# Reviewing a nanobody against holo-[acyl-carrier-protein] synthase

A tryptophan, the only one in the chain, marks this site on holo-[acyl-carrier-protein] synthase from Moorella. It shares the surface with a glycine-rich loop and helices bearing several arginines. All structures and binding effects described here come from computation, and none from laboratory measurement.

Target sequence, possibly a single domain: MLEAGIDIIEISRLERSIKRHPRLLARVFTPAEVAYCLARHRPGASLAARFAAKEAVMKALGIGLGRCSWQDIEITREQGGRPRVILHNRARQLARELGVGEITVSLSHCHAYAAAVALVESSFSEEG

Starting nanobody: QVQLQESGGGLVMTGGSLRLSCAVSGRTFEDLNYAWFRQAPGKEREFVSGMYSLNGRTYSADSVKDRFTISRDKTKNTVYLQMNSLKPEDTAVYYCAARDISDANGRIGPRDFAYWGQGTQVTVSS

Here is the predicted structure of the unmutated complex.
Amino acid sequence: MLEAGIDIIEISRLERSIKRHPRLLARVFTPAEVAYCLARHRPGASLAARFAAKEAVMKALGIGLGRCSWQDIEITREQGGRPRVILHNRARQLARELGVGEITVSLSHCHAYAAAVALVESSFSEEG
Amino acid sequence: QVQLQESGGGLVMTGGSLRLSCAVSGRTFEDLNYAWFRQAPGKEREFVSGMYSLNGRTYSADSVKDRFTISRDKTKNTVYLQMNSLKPEDTAVYYCAARDISDANGRIGPRDFAYWGQGTQVTVSS
Repeated sequence: MLEAGIDIIEISRLERSIKRHPRLLARVFTPAEVAYCLARHRPGASLAARFAAKEAVMKALGIGLGRCSWQDIEITREQGGRPRVILHNRARQLARELGVGEITVSLSHCHAYAAAVALVESSFSEEG
Repeated sequence: QVQLQESGGGLVMTGGSLRLSCAVSGRTFEDLNYAWFRQAPGKEREFVSGMYSLNGRTYSADSVKDRFTISRDKTKNTVYLQMNSLKPEDTAVYYCAARDISDANGRIGPRDFAYWGQGTQVTVSS
């Protein structure tokens, strides 16, 4: 069983929110995500893409925000490779209960927007 | 400083509909995340539906997710709760609540919200 989620966000909207509310960075993103994104040429675009990825993953998993936090879904990119998803805490527990196997994400942005897609493979949804 | 004013409550028959409004002032509308809570007599205040302003994503308690819809109108600085297919069990005082947009931890308890309206009574009769 394969489920998909997609999200798009206006980069400037995220940038303005972070400027007005600096704590938003630490509440939505893990320290590793913040460190990686702030080192990019366009930090706001990189953050927005990861926010979109977190949303896409939640949609593909079918879990709502009240069931887990944004930090429970971490987007990593070591050694310049493909982005990977690491689930923590409640998101990890819920994914295991749903029989989730592999989670794949892809992220992109242009000048104004960032987008992400997530694909979730599940062994339990085939039988129930 | 942040002020929330609910309206739209009243008496309605089972199966009916109501739309609650929450007028927001004292802070830029998009700088807050919003939720509706309710409290029936003798019960604790419980989460009904919420919204994150950054992307407009909504989430609702399982008991109402197919019947109640939270929405907003930024031009009117107003949050709404559309309640359809009302049941006697929905009888309660309904509260508009808000928290700083940076409070993005996913928790939905009453203690996780900083600002509260005075409430509006919804009574669903048989």

Numbering runs sequentially along each chain and follows no antibody scheme. Every substitution is in the binder. Each candidate is built from the working design, the best so far, and replaces it only if predicted to bind better.

## 1. Positions 27 and 52

If the binder acquires Arg27 to Asn in CDR1 and Tyr52 to Arg in CDR2, the complex is predicted to be about as stable as before. Position 27 merely loses a faint touch on target His21. Arg52 keeps the tyrosine's packing on target Leu65, reaches Trp70 and forms a salt bridge with Glu55. Binder Arg57 stops packing on that glutamate, so the gain may be only an exchange.

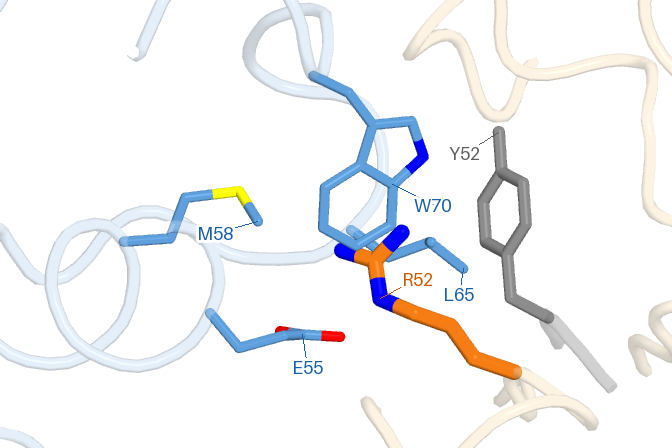
Tyr52 to Arg beside target Glu55, Met58, Leu65 and Trp70, with the old side chain gray, the new one orange and target residues blue. Here and below, any dashes link polar atoms that lie close in one sampled model; the text goes by what most predictions agree on, which may be fewer bonds.

## 2. Positions 52 and 104

According to the prediction, Tyr52 to Pro with Ala104 to Pro in CDR3 makes the binder worse at holding the target. Tyr52 rested on target Leu65, while Ala104 grazed Arg27, Val28 and Trp70. The candidate has no reliable placement. Either proline could distort the backbone, and this pairing cannot separate them.

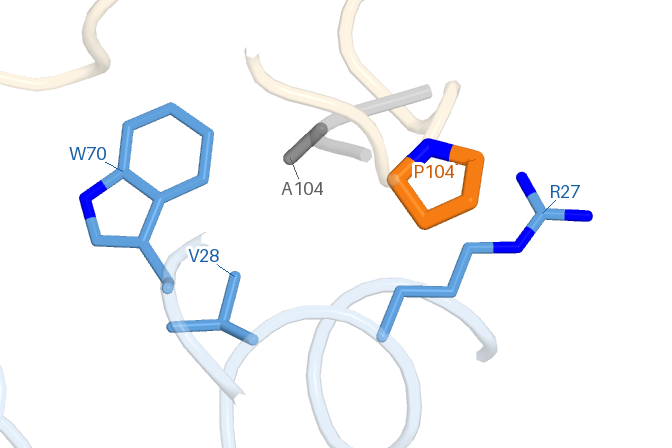
Ala104 to Pro near target Arg27, Val28 and Trp70.

## 3. Positions 100 and 103

This candidate carries Asp100 to Gln and Asp103 to Tyr, both in CDR3. It is predicted to be a far weaker binder, with no dependable pose. Asp100 had no lasting contact, but Asp103 formed a salt bridge with target Arg27. Removing two negative charges near a basic helix plausibly hurts, though neither change is isolated.

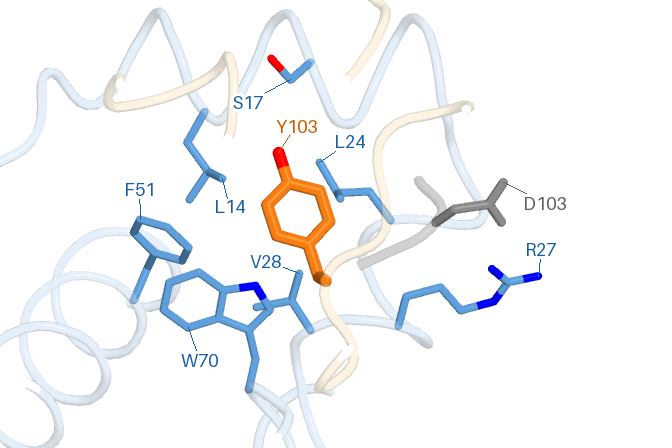
Asp103 to Tyr, overlaid on the earlier pose, among target Leu14, Ser17, Leu24, Arg27, Phe51 and Trp70.

## 4. Position 105

For binding, Asn105 to Pro in CDR3 is expected to leave the candidate on par with the working design. The asparagine only skimmed target Ser69, whereas proline lies against Trp70. Proline often packs well on aromatic rings, but here that brings no evident gain.

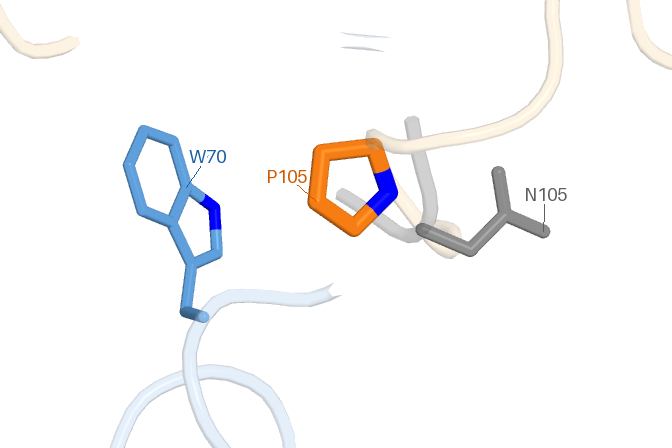
Asn105 to Pro beside target Trp70, with the old binder overlaid on the new pose.

## 5. Position 104

As far as predicted binding goes, Ala104 to Pro alone is highly beneficial. The alanine's glancing contacts give way to packing on target Arg27. Binder Tyr52 gains a hydrogen bond to target Trp70 and Asn105 settles against the same ring, although Asn55 loses its bond to Glu55. Proline may hold CDR3 in a shape that fits the site, and the earlier double-proline loss now points to Pro52. This becomes the working design.

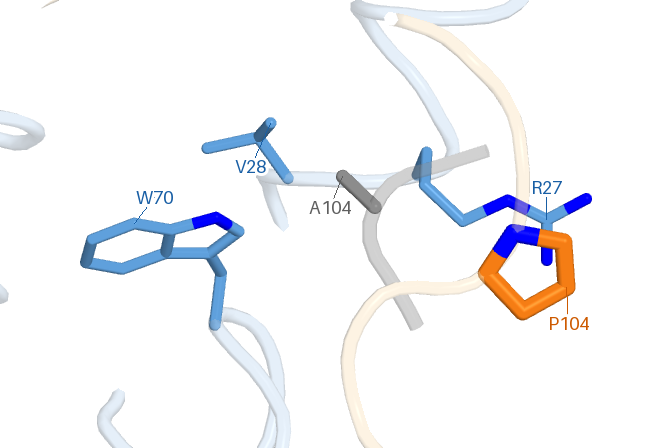
Ala104 to Pro facing target Arg27, Val28 and Trp70.

## 6. Position 31

With Asp31 to Thr in CDR1, the modelled complex weakens sharply and its arrangement becomes uncertain. Asp31 formed a salt bridge with target Arg20, and both packed on and hydrogen-bonded to His21. Threonine can hydrogen-bond but is uncharged, which suggests that the carboxylate matters.

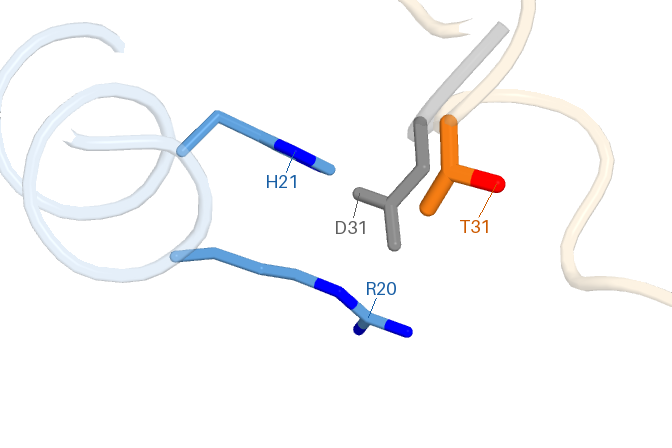
Asp31 to Thr next to target Arg20 and His21.

## 7. Position 105

Should the binder acquire Asn105 to Pro now, the complex is predicted to be less stable. Both residues pack on target Trp70. Binder Tyr52 loses its hydrogen bond to that ring, while Asn55 and Asp100 gain bonds to target Glu55 and His21. A substitution that was neutral before now has a cost, perhaps because consecutive prolines overconstrain the loop.

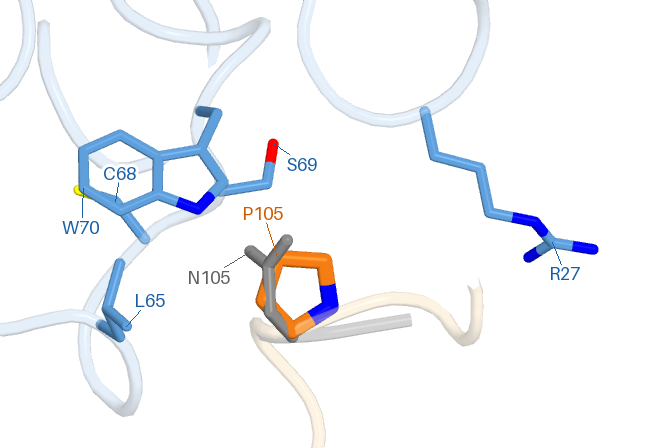
Asn105 to Pro among target Arg27, Leu65, Cys68, Ser69 and Trp70.

## 8. Position 101

The prediction is that Ile101 to Asn in CDR3 makes the binder much worse at holding the target. Isoleucine packed on target His21, and with asparagine no convincing pose emerges. A polar amide is probably a poor replacement for a nonpolar surface against that ring.

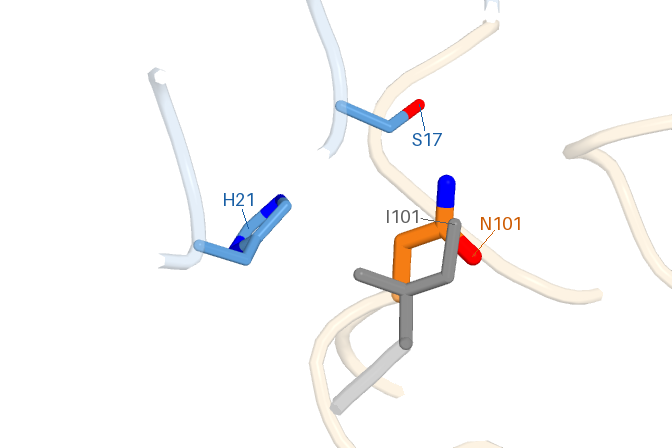
Ile101 to Asn near target Ser17 and His21.

## 9. Position 106

Built with Gly106 to His in CDR3, this candidate is the weaker binder by prediction. Glycine lay lightly along the target loop from Gly66 to Ser69. Histidine packs on Cys68 and Ser69, but binder Ile108 leaves Gly66 and Tyr52 loses its bond to Trp70. The ring may be bulky enough to displace neighboring contacts.

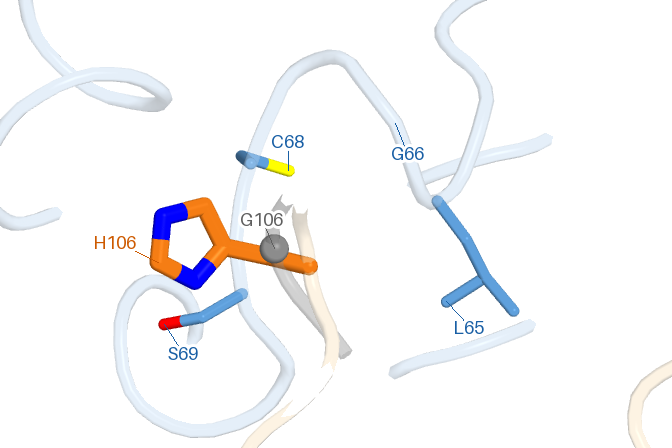
Gly106 to His against target Leu65, Gly66, Cys68 and Ser69.

## 10. Positions 52 and 107

Tyr52 to Arg with Arg107 to Glu in CDR3 is expected to make binding inferior to the working design's. Arg52 stays on target Trp70 and pairs with Glu55, but abandons Phe51 and Leu65. Position 107, previously just brushing target Gly66, forms a salt bridge with Arg90. Meanwhile binder Ser102 loses contacts with target Arg23 and Arg27, and binder Arg57 nears the like-charged Lys59. The new ion pairs apparently do not cover these costs.

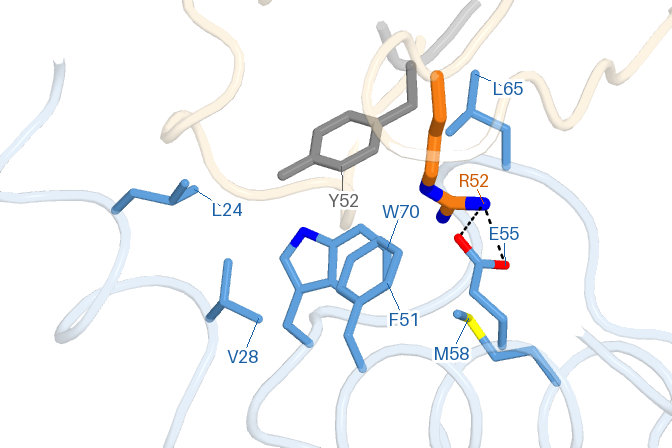
Tyr52 to Arg among target Leu24, Val28, Phe51, Glu55, Met58, Leu65 and Trp70.

## 11. Position 54

Where predicted binding is concerned, Leu54 to Phe in CDR2 is severely detrimental. Leucine packed on target Arg13, Leu14 and Phe51. Phenylalanine keeps the backbone hydrogen bond to Arg13 but shifts its packing from that residue toward Ser17 and Leu24. Binder Ser102 loses Leu24, and Tyr52 loses Phe51 and its bond to Trp70. The pocket seems to suit a branched aliphatic side chain better than a ring.

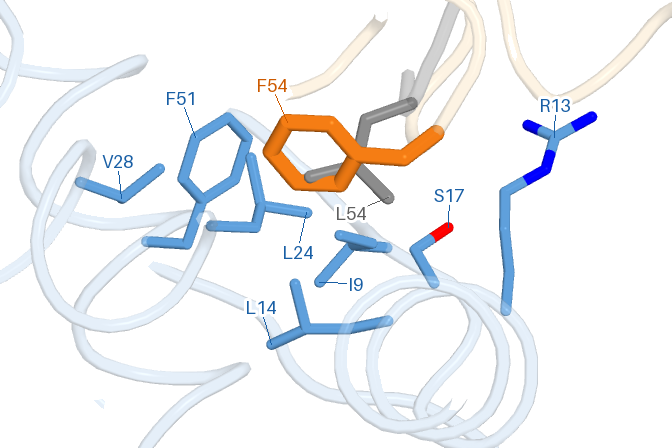
Leu54 to Phe among target Ile9, Arg13, Leu14, Ser17, Leu24 and Phe51.

## 12. Positions 55 and 100

Owing to Asn55 to Asp in CDR2 and Asp100 to Ser, the complex is predicted to weaken. Asp55 still packs on target Phe51, but brings a negative charge close to Asp7 and Glu55. Position 100 makes only marginal contact before and after. Repulsion is the likelier explanation, although the serine could contribute.

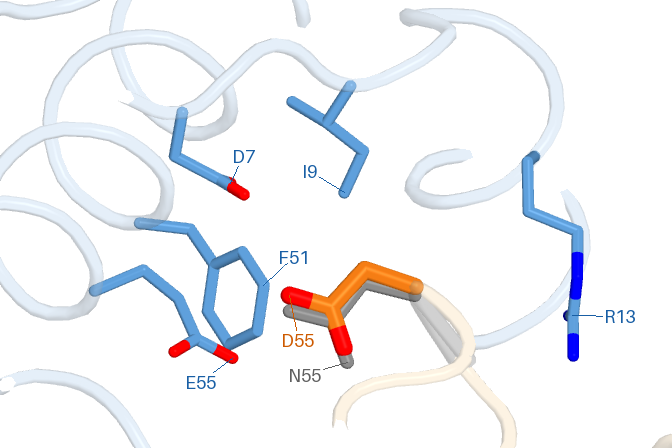
Asn55 to Asp near target Asp7, Ile9, Arg13, Phe51 and Glu55.

## 13. Positions 102 and 104

Given Ser102 to Trp and Pro104 to Tyr in CDR3, the complex is expected to be far less stable. Trp102 spreads over target His21, Arg23, Leu24 and Arg27, but lacks the hydrogen bonds that Ser102 made to both arginines. Tyr104 packs on target Trp70 instead of Arg27, and binder Asn105 loses its place on the tryptophan. Crowding and loss of the proline may both contribute.

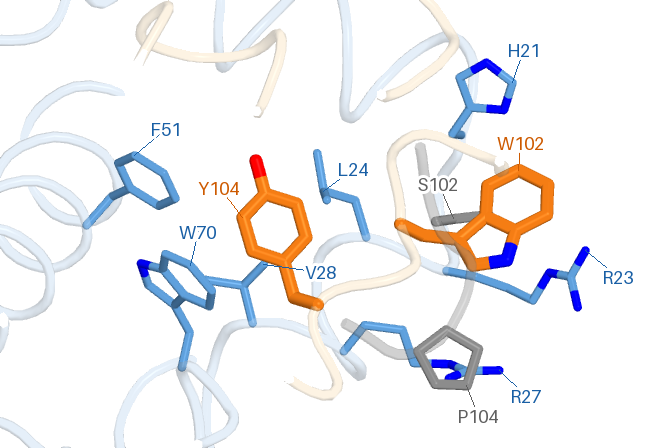
Ser102 to Trp and Pro104 to Tyr facing target His21, Arg23, Leu24, Arg27 and Trp70.

## 14. Positions 54 and 108

By the prediction, Leu54 to His with Ile108 to Glu in CDR3 leaves the binder far worse at holding the target, and without a trustworthy pose. Leu54 sat against target Arg13, Leu14 and Phe51, and Ile108 against Gly66. Both changes make a nonpolar contact polar, so either could be responsible.

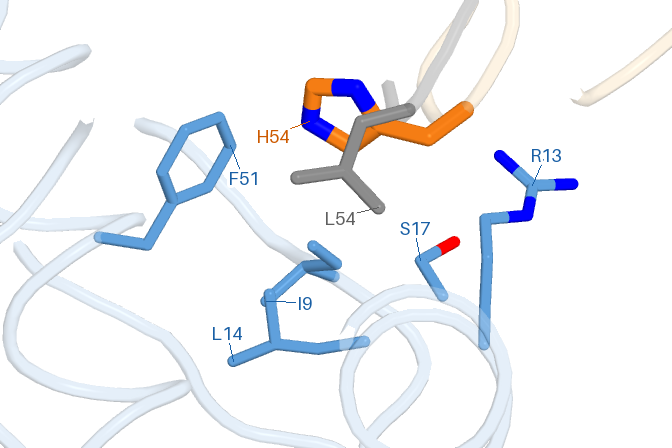
Leu54 to His, overlaid on the earlier pose, among target Ile9, Arg13, Leu14, Ser17 and Phe51.

## 15. Positions 105 and 106

This candidate combines Asn105 to Phe and Gly106 to Met. It is modelled as much the weaker binder. Phe105 adds target Leu65 to the existing Trp70 contact, and Met106 covers much of the loop that glycine only skirted. Binder Tyr52 and Ile108, however, lose target Leu65 and Gly66 respectively. The larger side chains seem to compete for surface already in use.

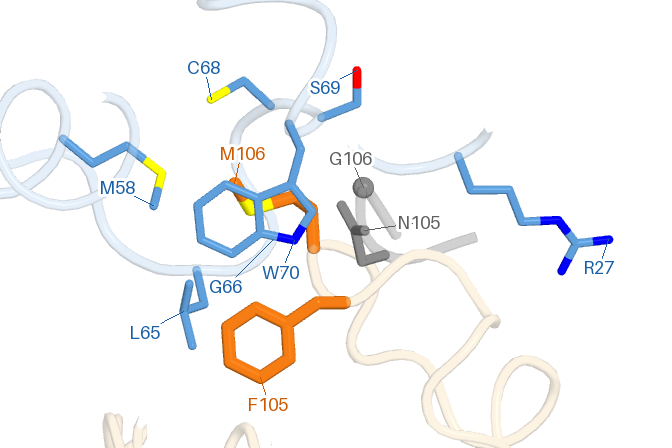
Asn105 to Phe and Gly106 to Met against target Leu65, Gly66, Cys68, Ser69 and Trp70.

## 16. Positions 30 and 52

In terms of predicted binding, Glu30 to Asp in CDR1 with Tyr52 to Leu is superior to the working design. Position 30 goes from no lasting contact to a light touch on target Arg13. Leu52 keeps packing on target Leu65 and Trp70, while giving up Phe51 and the tyrosine's hydrogen bond, which is evidently dispensable. Binder Asn55 now hydrogen-bonds to target Asp7 and Glu55. The smaller leucine may let CDR2 seat better, though its effect is not isolated. Both substitutions are carried forward.

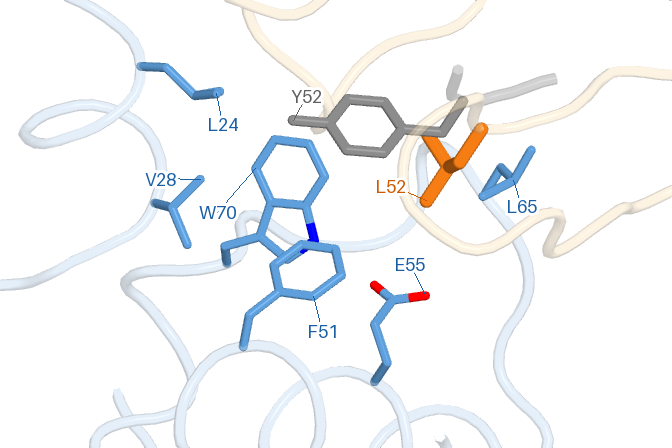
Tyr52 to Leu among target Leu24, Val28, Phe51, Glu55, Leu65 and Trp70.

## 17. Position 106

For predicted binding, Gly106 to Asp is beneficial. Aspartate turns glycine's faint contacts into packing on target Cys68 and Ser69, as histidine did, but without dislodging binder Ile108. Binder Asp103 gains a salt bridge with target Arg23, and Arg57 a hydrogen bond to the Ile63 backbone. Compact size may explain the difference, and the charge may suit this basic surface, although Asp106 forms no salt bridge itself. It joins the working design.

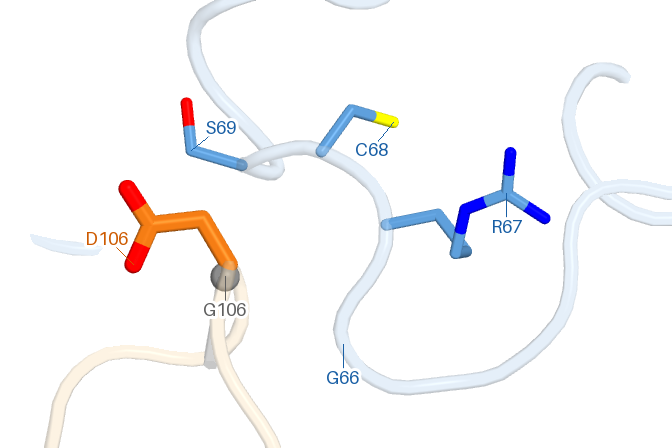
Gly106 to Asp along target Gly66, Arg67, Cys68 and Ser69.

## 18. Position 30

With Asp30 to Glu, the modelled complex holds about as well as before. Asp30 by now packs on target Arg13, with a salt bridge and a backbone hydrogen bond. Glutamate loses the hydrogen bond but bridges to both Arg13 and Arg16. The tie suggests that Leu52 supplied most of the earlier paired gain. Asp30 stays.

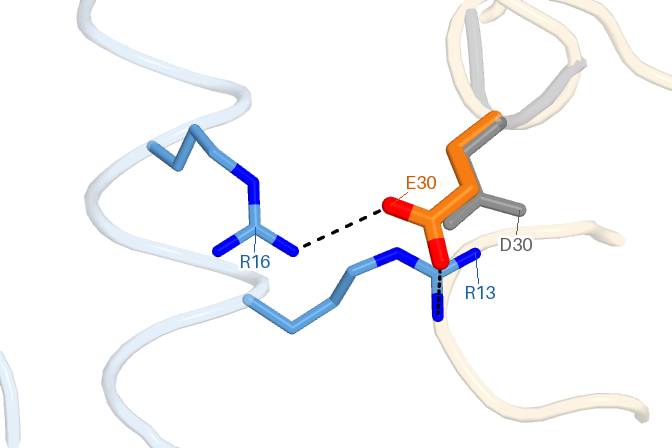
Asp30 to Glu beside target Arg13 and Arg16.

## What this target asks of a binder

The best design is candidate 17, carrying Glu30 to Asp, Tyr52 to Leu, Ala104 to Pro and Gly106 to Asp. Its interface is confidently modelled, and it is predicted to bind far better than the start.

Final sequence: QVQLQESGGGLVMTGGSLRLSCAVSGRTFDDLNYAWFRQAPGKEREFVSGMLSLNGRTYSADSVKDRFTISRDKTKNTVYLQMNSLKPEDTAVYYCAARDISDPNDRIGPRDFAYWGQGTQVTVSS

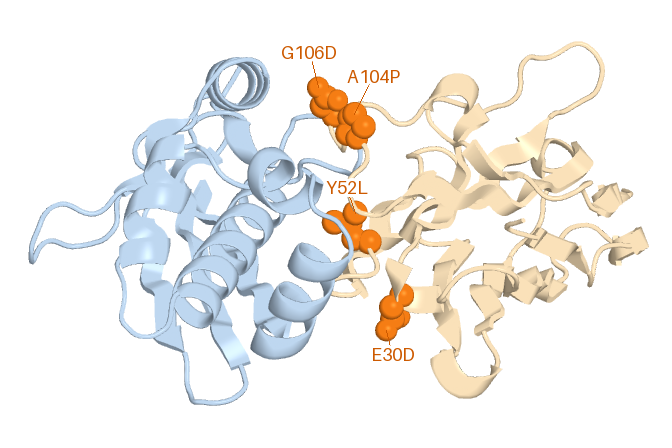
The final complex, with the target pale blue, the binder pale orange and side chains that differ from the start as orange spheres.

Along the target's basic helices, the predictions favor acidic partners: binder Asp31 for Arg20 and His21, Asp103 near Arg23 and Arg27, and either acid at position 30 for Arg13. Beside target Asp7 and Glu55, they favor neutral Asn55 and positive Arg57.

For packing, they favor aliphatic side chains: binder Leu54 on target Leu14 and Phe51, Leu52 on Leu65 and Trp70, Ile101 on His21, and Ile108 on Gly66. The middle of CDR3 does best with compact residues, namely Ser102 hydrogen-bonding to target Arg23 and Arg27, Pro104 on Arg27, Asn105 on Trp70, and Asp106 on Cys68 and Ser69.

The predictions argue against removing the charge at binder position 31, making position 101 polar, placing a ring at 54, or adding a second proline after Pro104. With less certainty, they disfavor proline at 52 and an acid at 55. Bulky residues in the middle of CDR3 are also best avoided, since their new contacts repeatedly come at the expense of existing ones.